# Shaping a minibinder for a Leptospirillum MPN domain

The binder covers a helical face of an MPN domain-containing protein from Leptospirillum, along with neighbouring loops. On this surface, a proline and a phenylalanine lie among positively charged side chains, with tyrosines nearby.

Target sequence: MANESPQPIFFSMALYQSIVAHARSVHPEECCGLIASDQKGTPVRVIPMTNTLHSPVRYQMDPKEQFSVGKSLRLDGLSLWGIYHSHSISEAYPSVVDVNLAYYPDLFYLITSPVTTPPSLRMFQIKDGKITEVPLIVKEDD

Starting binder, 64 residues: QTNAEIGRKLARRIERVIAAAEAGAPAPALTEDEEDLEDLGFDEIPADFLRSFLEEFGFIEVAQ

Structure prediction before any mutation:
């Protein structure tokens, strides 16, 4: 049976490069962060977060950083749109642990992996343990 | 202190601020255990945001 594909979402090259740069800066630990959208639902900002576990196989954000980001987004008129993390040696696909910890069904989950060149960045919705990949298209923007 | 302990402390503080705002009162003073939360600026944020933060940011492991 053919899958019904969600509409693709467009990412600027700058957003892609920000996520990849963050992952590289802490490799081989996992990085993590948040992505904010404007009022039209367009992703416009990458917000690197601290992985308090300093682990190559798991991430956990600092709760005070999460609160501060939520406050800042409200003041800037932006909305939380997605959460990203890196895999250090596996492909950019949610693990069982990633699925079990996906508490926010309305957010997009993005994973970057260095296994390919250039590094992959893939996007998913995770609801009730079910993974749906959302096509992500990276565009050159000025 | 662990992220779970920090998250529980943060959630308790938020709930107290919401309750005070709903009663028309200023945010309560930080307790000694809450001194590390001082820079988060609770007085500047509407109660509806604080409530939505608790509901939407379940990264924080909060005991009710």
């Amino acid at each position: 049976m053919a899958n019904e594909s969600p509409q693709p979402i467009f990412f600027s090259m700058a957003l892609y490069q920000s996520i990849v740069a963050h992952a590289r800066s802490v490799h081989p630990e996992e990085c993590c962060g948040l992505i904010a959208s404007d009022q039209k639902g367009t992703p416009v900002r990458v917000i690197p977060m601290t992985n308090t576990l300093h682990s190559p196989v798991r991430y956990q954000m600092d709760p005070k950083e999460q609160f501060s980001v939520g406050k800042s987004l409200r003041l800037d008129g932006l909305s939380l749109w997605g959460i990203y993390h890196s895999h250090s040696i596996s492909e950019a696909y949610p693990s069982v642990v990633d699925v079990n910890l996906a508490y926010y069904p309305d957010l997009f989950y993005l994973i970057t992996s260095p296994v390919t060149t250039p590094p992959s960045l893939r996007m998913f919705q995770i609801k009730d343990g079910k993974i749906t990949e959302v096509p992500l298209i990276v565009k050159e923007d000025d | 202190q662990t992220n779970a302990e920090i998250g529980r402390k943060l959630a308790r503080r938020i709930e107290r601020v919401i309750a005070a705002a709903e009663a028309g009162a200023p945010a309560p003073a930080l307790t000694e255990d809450e001194e590390d939360l001082e820079d988060l600026g609770f007085d500047e944020i509407p109660a509806d945001f604080l409530r939505s933060f608790l509901e939407e940011f379940g990264f924080i492991e909060v005991a009710q």

All structures and outcomes here are computed, so each verdict on binding is a prediction, not a measurement. Each mutant is made from and compared with the reference, the best design so far.

## 1. Glu56Arg

If Glu56Arg goes into the binder, is the complex more or less stable?

Prediction: Less stable. Glu56, in the binder's third helix, only grazes target Tyr104. The mutant cannot be placed reliably on the target, so its contacts offer no explanation. The starting design remains the reference.

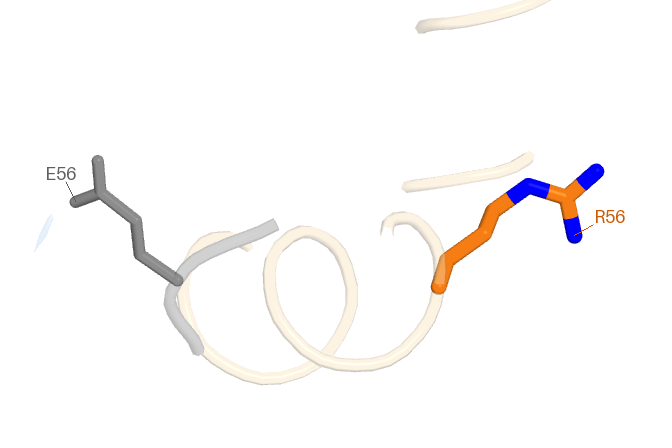
Glu56Arg, with the old side chain gray and the new one orange; target residues, blue in close-ups, are too distant to appear here. Dashes in these pictures mark polar contacts in a single prediction; the description keeps to bonds found in a majority of the models.

## 2. Phe42Ile and Phe59Gln

What happens to binding with Phe42Ile and Phe59Gln together?

Prediction: It likely goes up. In a binder loop, Ile42 rests against target Phe67, as phenylalanine does. In the third helix, position 59 keeps its backbone hydrogen bond to target Tyr104. These unchanged contacts do not explain the gain, and neither substitution can be credited alone. Both enter the reference.

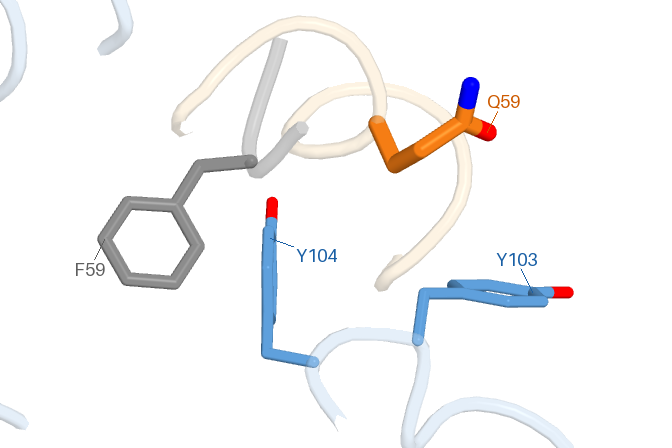
Phe59Gln beside target Tyr103 and Tyr104.

## 3. Ser52Asp and Ile60Leu

Is the pair Ser52Asp and Ile60Leu favourable or unfavourable for binding?

Prediction: Neither; it looks neutral. Both sit in the binder's third helix, where position 52 only brushes target Arg74 with either side chain. Ile60 meets target Gln66 and makes a backbone hydrogen bond to target Tyr104, whereas Leu60 holds no lasting contact. Isoleucine thus seems replaceable, but neither substitution is kept.

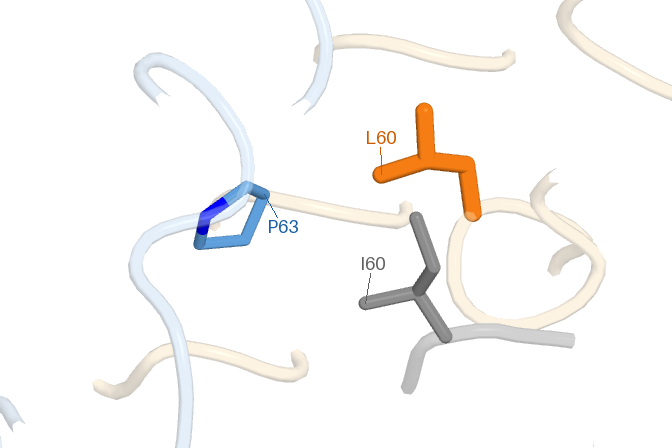
Ile60Leu with target Pro63.

## 4. Leu40Val and Ile45Tyr

What is the likely effect of Leu40Val with Ile45Tyr?

Prediction: Likely a loss in binding. Leu40, in the binder's second helix, lies against target Lys64 and Phe67, while its loop residue Ile45 meets target Phe67 and Lys71. The mutant has no dependable bound model and is dropped. Valine may be too short or tyrosine too bulky; their effects cannot be separated.

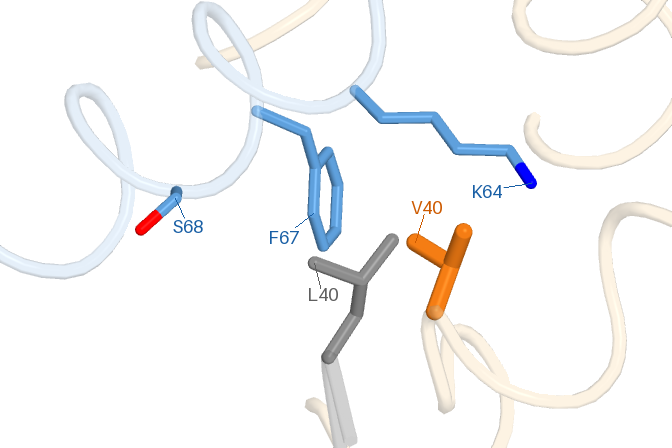
Leu40Val near target Lys64, Phe67 and Ser68.

## 5. Leu40Arg

With Leu40Arg in the binder, is the complex more or less stable?

Prediction: Much less stable. Besides its nonpolar packing, Leu40 makes a backbone hydrogen bond to target Lys71. With arginine, no convincing bound arrangement emerges. A positive charge probably fits poorly beside an aromatic ring flanked by lysines. Leucine stays.

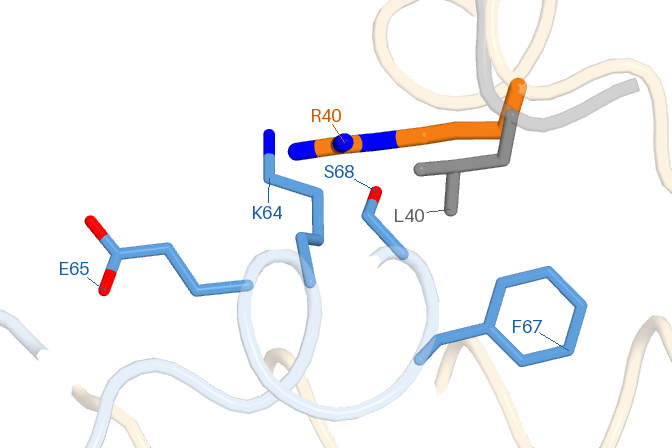
Leu40Arg among target Lys64, Glu65, Phe67 and Ser68.

## 6. Ala63Glu

What happens to binding in the Ala63Glu mutant?

Prediction: It likely stays put. Ala63, at the end of the binder's third helix, touches target Tyr103, while glutamate finds no consistent partner. This small contact appears to contribute little. The reference is unchanged.

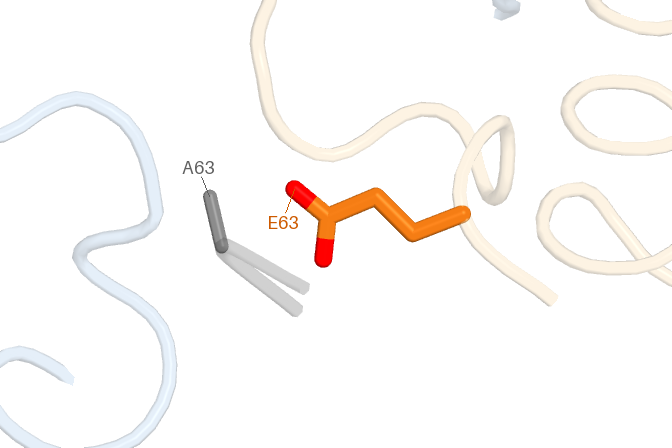
Ala63Glu, with no target residue near enough to draw.

## 7. Leu10Phe

Is Leu10Phe favourable or unfavourable for binding?

Prediction: Strongly unfavourable. Leu10, in the binder's first helix, nestles against target Pro63 and Phe67, and the mutant's placement is uncertain. Phenylalanine is also hydrophobic, but its larger, rigid ring may crowd the interface or the binder's own core. Leucine is retained.

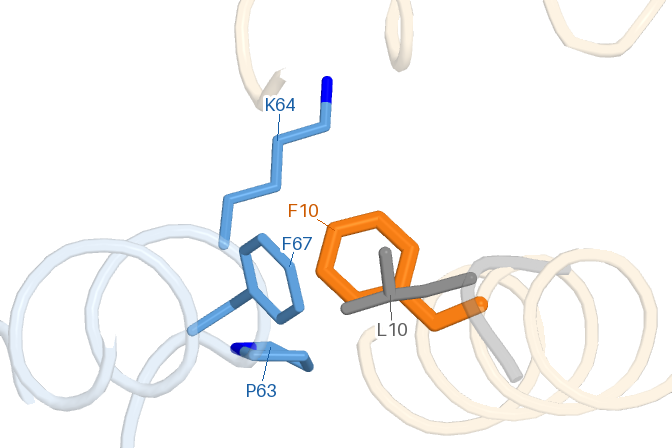
Leu10Phe beside target Pro63, Lys64 and Phe67.

## 8. Asp36Glu and Leu37Val

What is the likely effect of Asp36Glu with Leu37Val?

Prediction: Likely a loss in binding. From the binder's second helix, Asp36 forms a salt bridge with target Lys64 and Leu37 leans on the same lysine. In the mutant, Glu36 makes a backbone hydrogen bond to it instead, and Val37 loses regular contact. Binder Asp39 takes over the salt bridge, apparently without making up the difference. Either substitution could be responsible, and neither is kept.

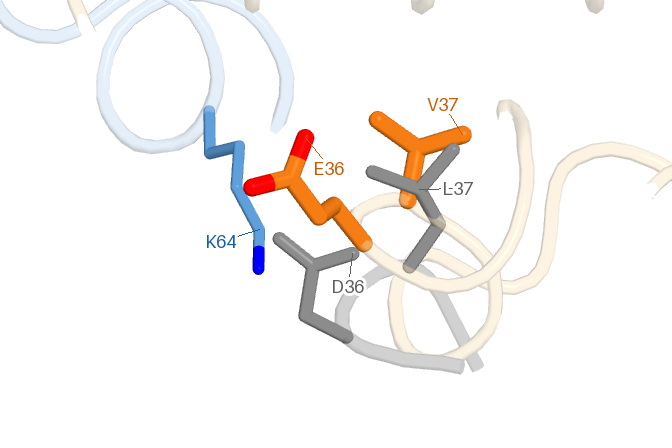
Asp36Glu and Leu37Val with target Lys64.

## 9. Gln59Pro

If Gln59Pro goes into the binder, is the complex more or less stable?

Prediction: About equally stable. Pro59 preserves the backbone hydrogen bond to target Tyr104 and adds packing against target Tyr103. Binder Phe57 also gains a backbone hydrogen bond to target Tyr104. The strain of proline in a helix may offset these additions. Gln59 stays.

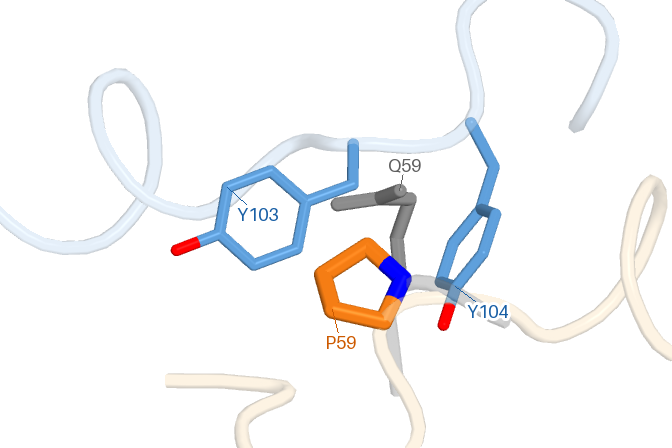
Gln59Pro next to target Tyr103 and Tyr104.

## 10. Asp36Trp

What happens to binding in the Asp36Trp mutant?

Prediction: It likely goes down. Tryptophan lies against target Lys64 but cannot pair with its charge, and binder Leu40 loses contact with that lysine. Binder Phe57 also trades target Gly70 for Tyr104. As in mutant 8, the result suggests that the salt bridge from position 36 matters. Aspartate remains.

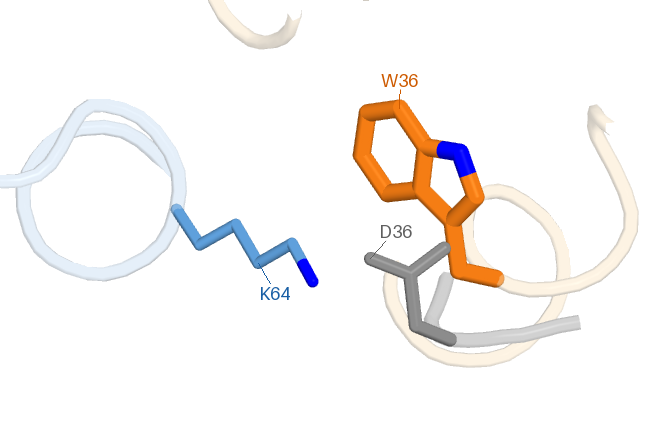
Asp36Trp beside target Lys64.

## 11. Leu37Lys

Is Leu37Lys favourable or unfavourable for binding?

Prediction: Strongly unfavourable. Leu37 gives target Lys64 a nonpolar surface to rest on, and the mutant yields no trustworthy complex. A second lysine plausibly replaces that packing with charge repulsion. The reference keeps leucine.

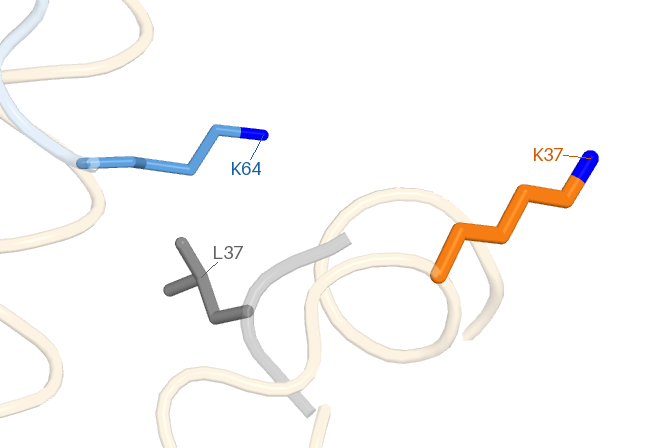
Leu37Lys with target Lys64.

## 12. Gln64Arg

What is the likely effect of Gln64Arg?

Prediction: Likely no real change. Gln64, the binder's last residue, only skims target Arg58, Gln60 and Leu101, and arginine skims just target Gln60. Neither side chain seems engaged enough to matter, and the substitution is left out.

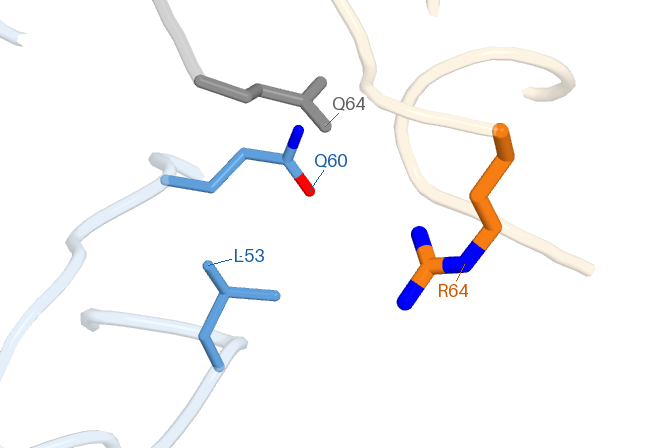
Gln64Arg near target Leu53 and Gln60.

## 13. Glu56Arg

If Glu56Arg goes into the current reference, is the complex more or less stable?

Prediction: More stable. In this reference, Glu56 forms a salt bridge with target Arg74. Arg56 instead pairs with target Asp106 and lies against target Tyr104, a setting that suits its positive charge and flat tip. Binder Pro46 gains contact with target Arg74, while binder Ile45, Phe57 and Ile60 lose packing with target Phe67, Gly70 and Gln66, respectively.

Arg56 is carried forward. This mutant differs from mutant 1 only by Phe42Ile and Phe59Gln, so the value of arginine here appears to depend on one or both.

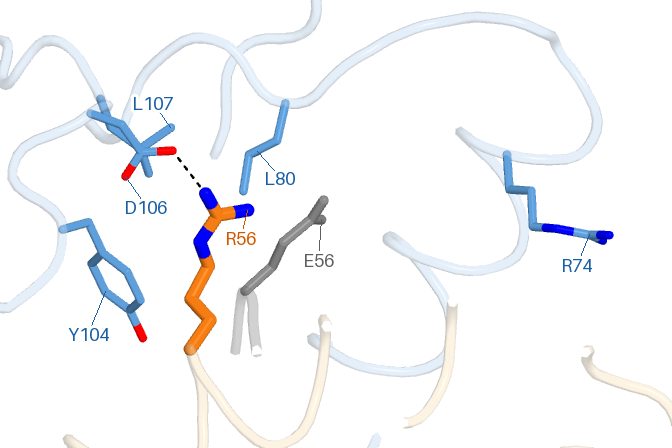
Glu56Arg among target Arg74, Leu80, Tyr104, Asp106 and Leu107.

## 14. Ile60Gln

What happens to binding in the Ile60Gln mutant?

Prediction: It likely goes up. Binder Ile60 now rests against target Tyr104. Glutamine hydrogen bonds to that residue and packs against target Tyr103. Its amide offers polar bonding that isoleucine and leucine side chains lack, which may explain the gain. Ile60Gln joins the reference.

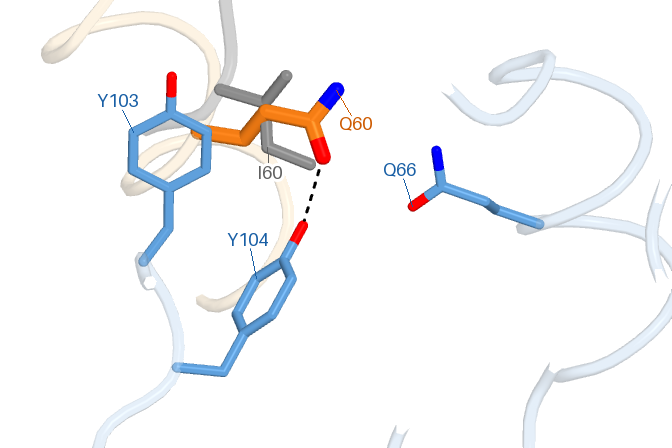
Ile60Gln with target Gln66, Tyr103 and Tyr104.

## 15. Ile45Val

Is Ile45Val favourable or unfavourable for binding?

Prediction: Favourable. Valine preserves the packing against target Lys71, and neighbouring binder Glu44 gains a salt bridge to that lysine. The smaller side chain may let the loop settle so that the charges meet. Val45 is kept.

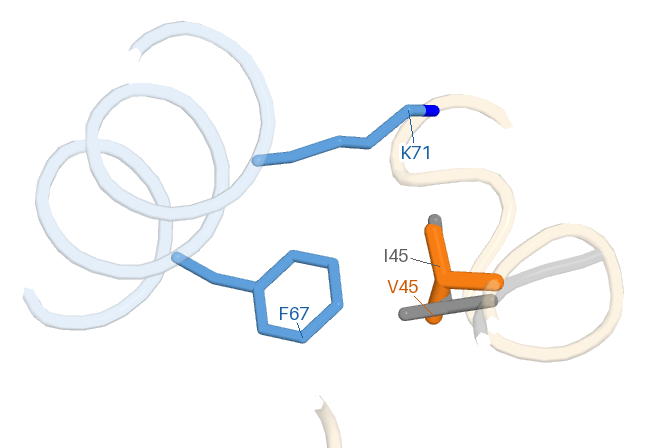
Ile45Val beside target Phe67 and Lys71.

## 16. Ile6Val and Pro46Glu

What is the likely effect of Ile6Val with Pro46Glu?

Prediction: Likely a large loss in binding. Ile6, in the binder's first helix, contacts target Pro63 and Lys64, while its loop residue Pro46 meets target Arg74. The mutant has no reliable placement and is set aside. Valine may leave a gap, or losing proline may loosen the loop; neither effect is isolated.

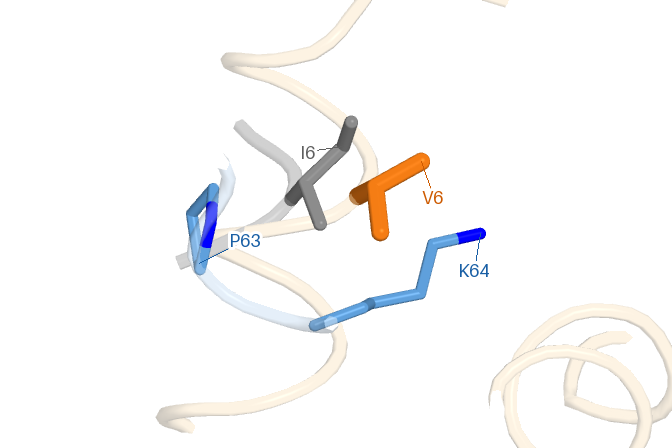
Ile6Val near target Pro63 and Lys64.

## 17. Val45Lys

With Val45Lys in the binder, is the complex more or less stable?

Prediction: Much less stable. Val45 sits against target Lys71, but the mutant binder docks differently, with Lys45 only grazing target Ile89 and Ser90. Repulsion from target Lys71 may disfavour the original arrangement. Valine stays.

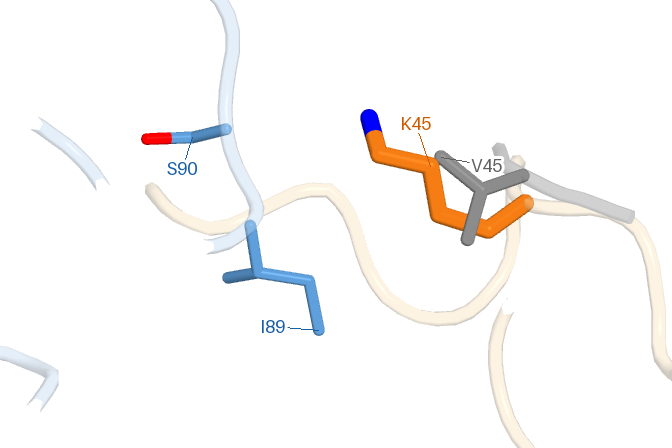
Val45Lys with target Ile89 and Ser90.

## What this target wants from a binder

The best design is mutant 15, which carries Phe42Ile, Ile45Val, Glu56Arg, Phe59Gln and Ile60Gln. Its predicted binding is far better than the starting design's, and its interface is modelled with confidence.

Final sequence: QTNAEIGRKLARRIERVIAAAEAGAPAPALTEDEEDLEDLGIDEVPADFLRSFLERFGQQEVAQ

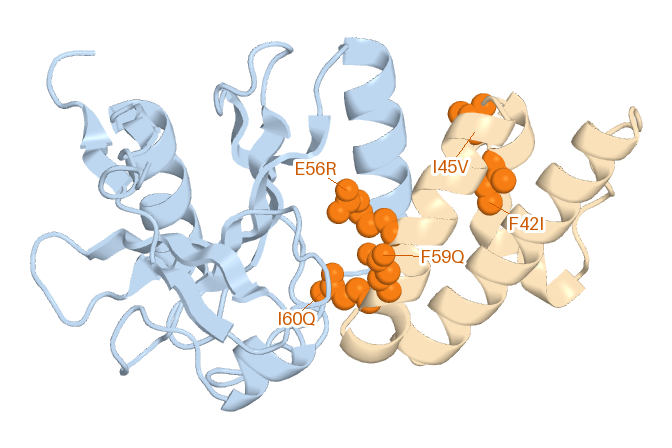
The final complex, with the target pale blue, the binder pale orange and side chains that differ from the start as orange spheres.

The predictions favour a fitted nonpolar surface over target Pro63, Lys64 and Phe67, built from binder Ile6, Leu10, Leu37, Leu40 and Ile42. Binder Ile14, Phe49, Leu50, Phe53 and Phe57 extend that packing, and binder Asn3 hydrogen bonds to target Thr52 and Gln60, although no mutant tests these positions.

Around this core, they favour complementary charges: binder Asp36 for target Lys64, binder Glu44 for target Lys71 and, with Ile42 and Gln59 present, binder Arg56 for target Asp106. They also favour a small nonpolar side chain at binder position 45 and glutamine at 60, facing the target's tyrosines. Binder positions 63 and 64 look tolerant.

The changes to avoid, by these predictions, are positive charges at binder positions 37, 40 and 45, all near target lysines, and bulky aromatic rings at binder positions 10 and 36.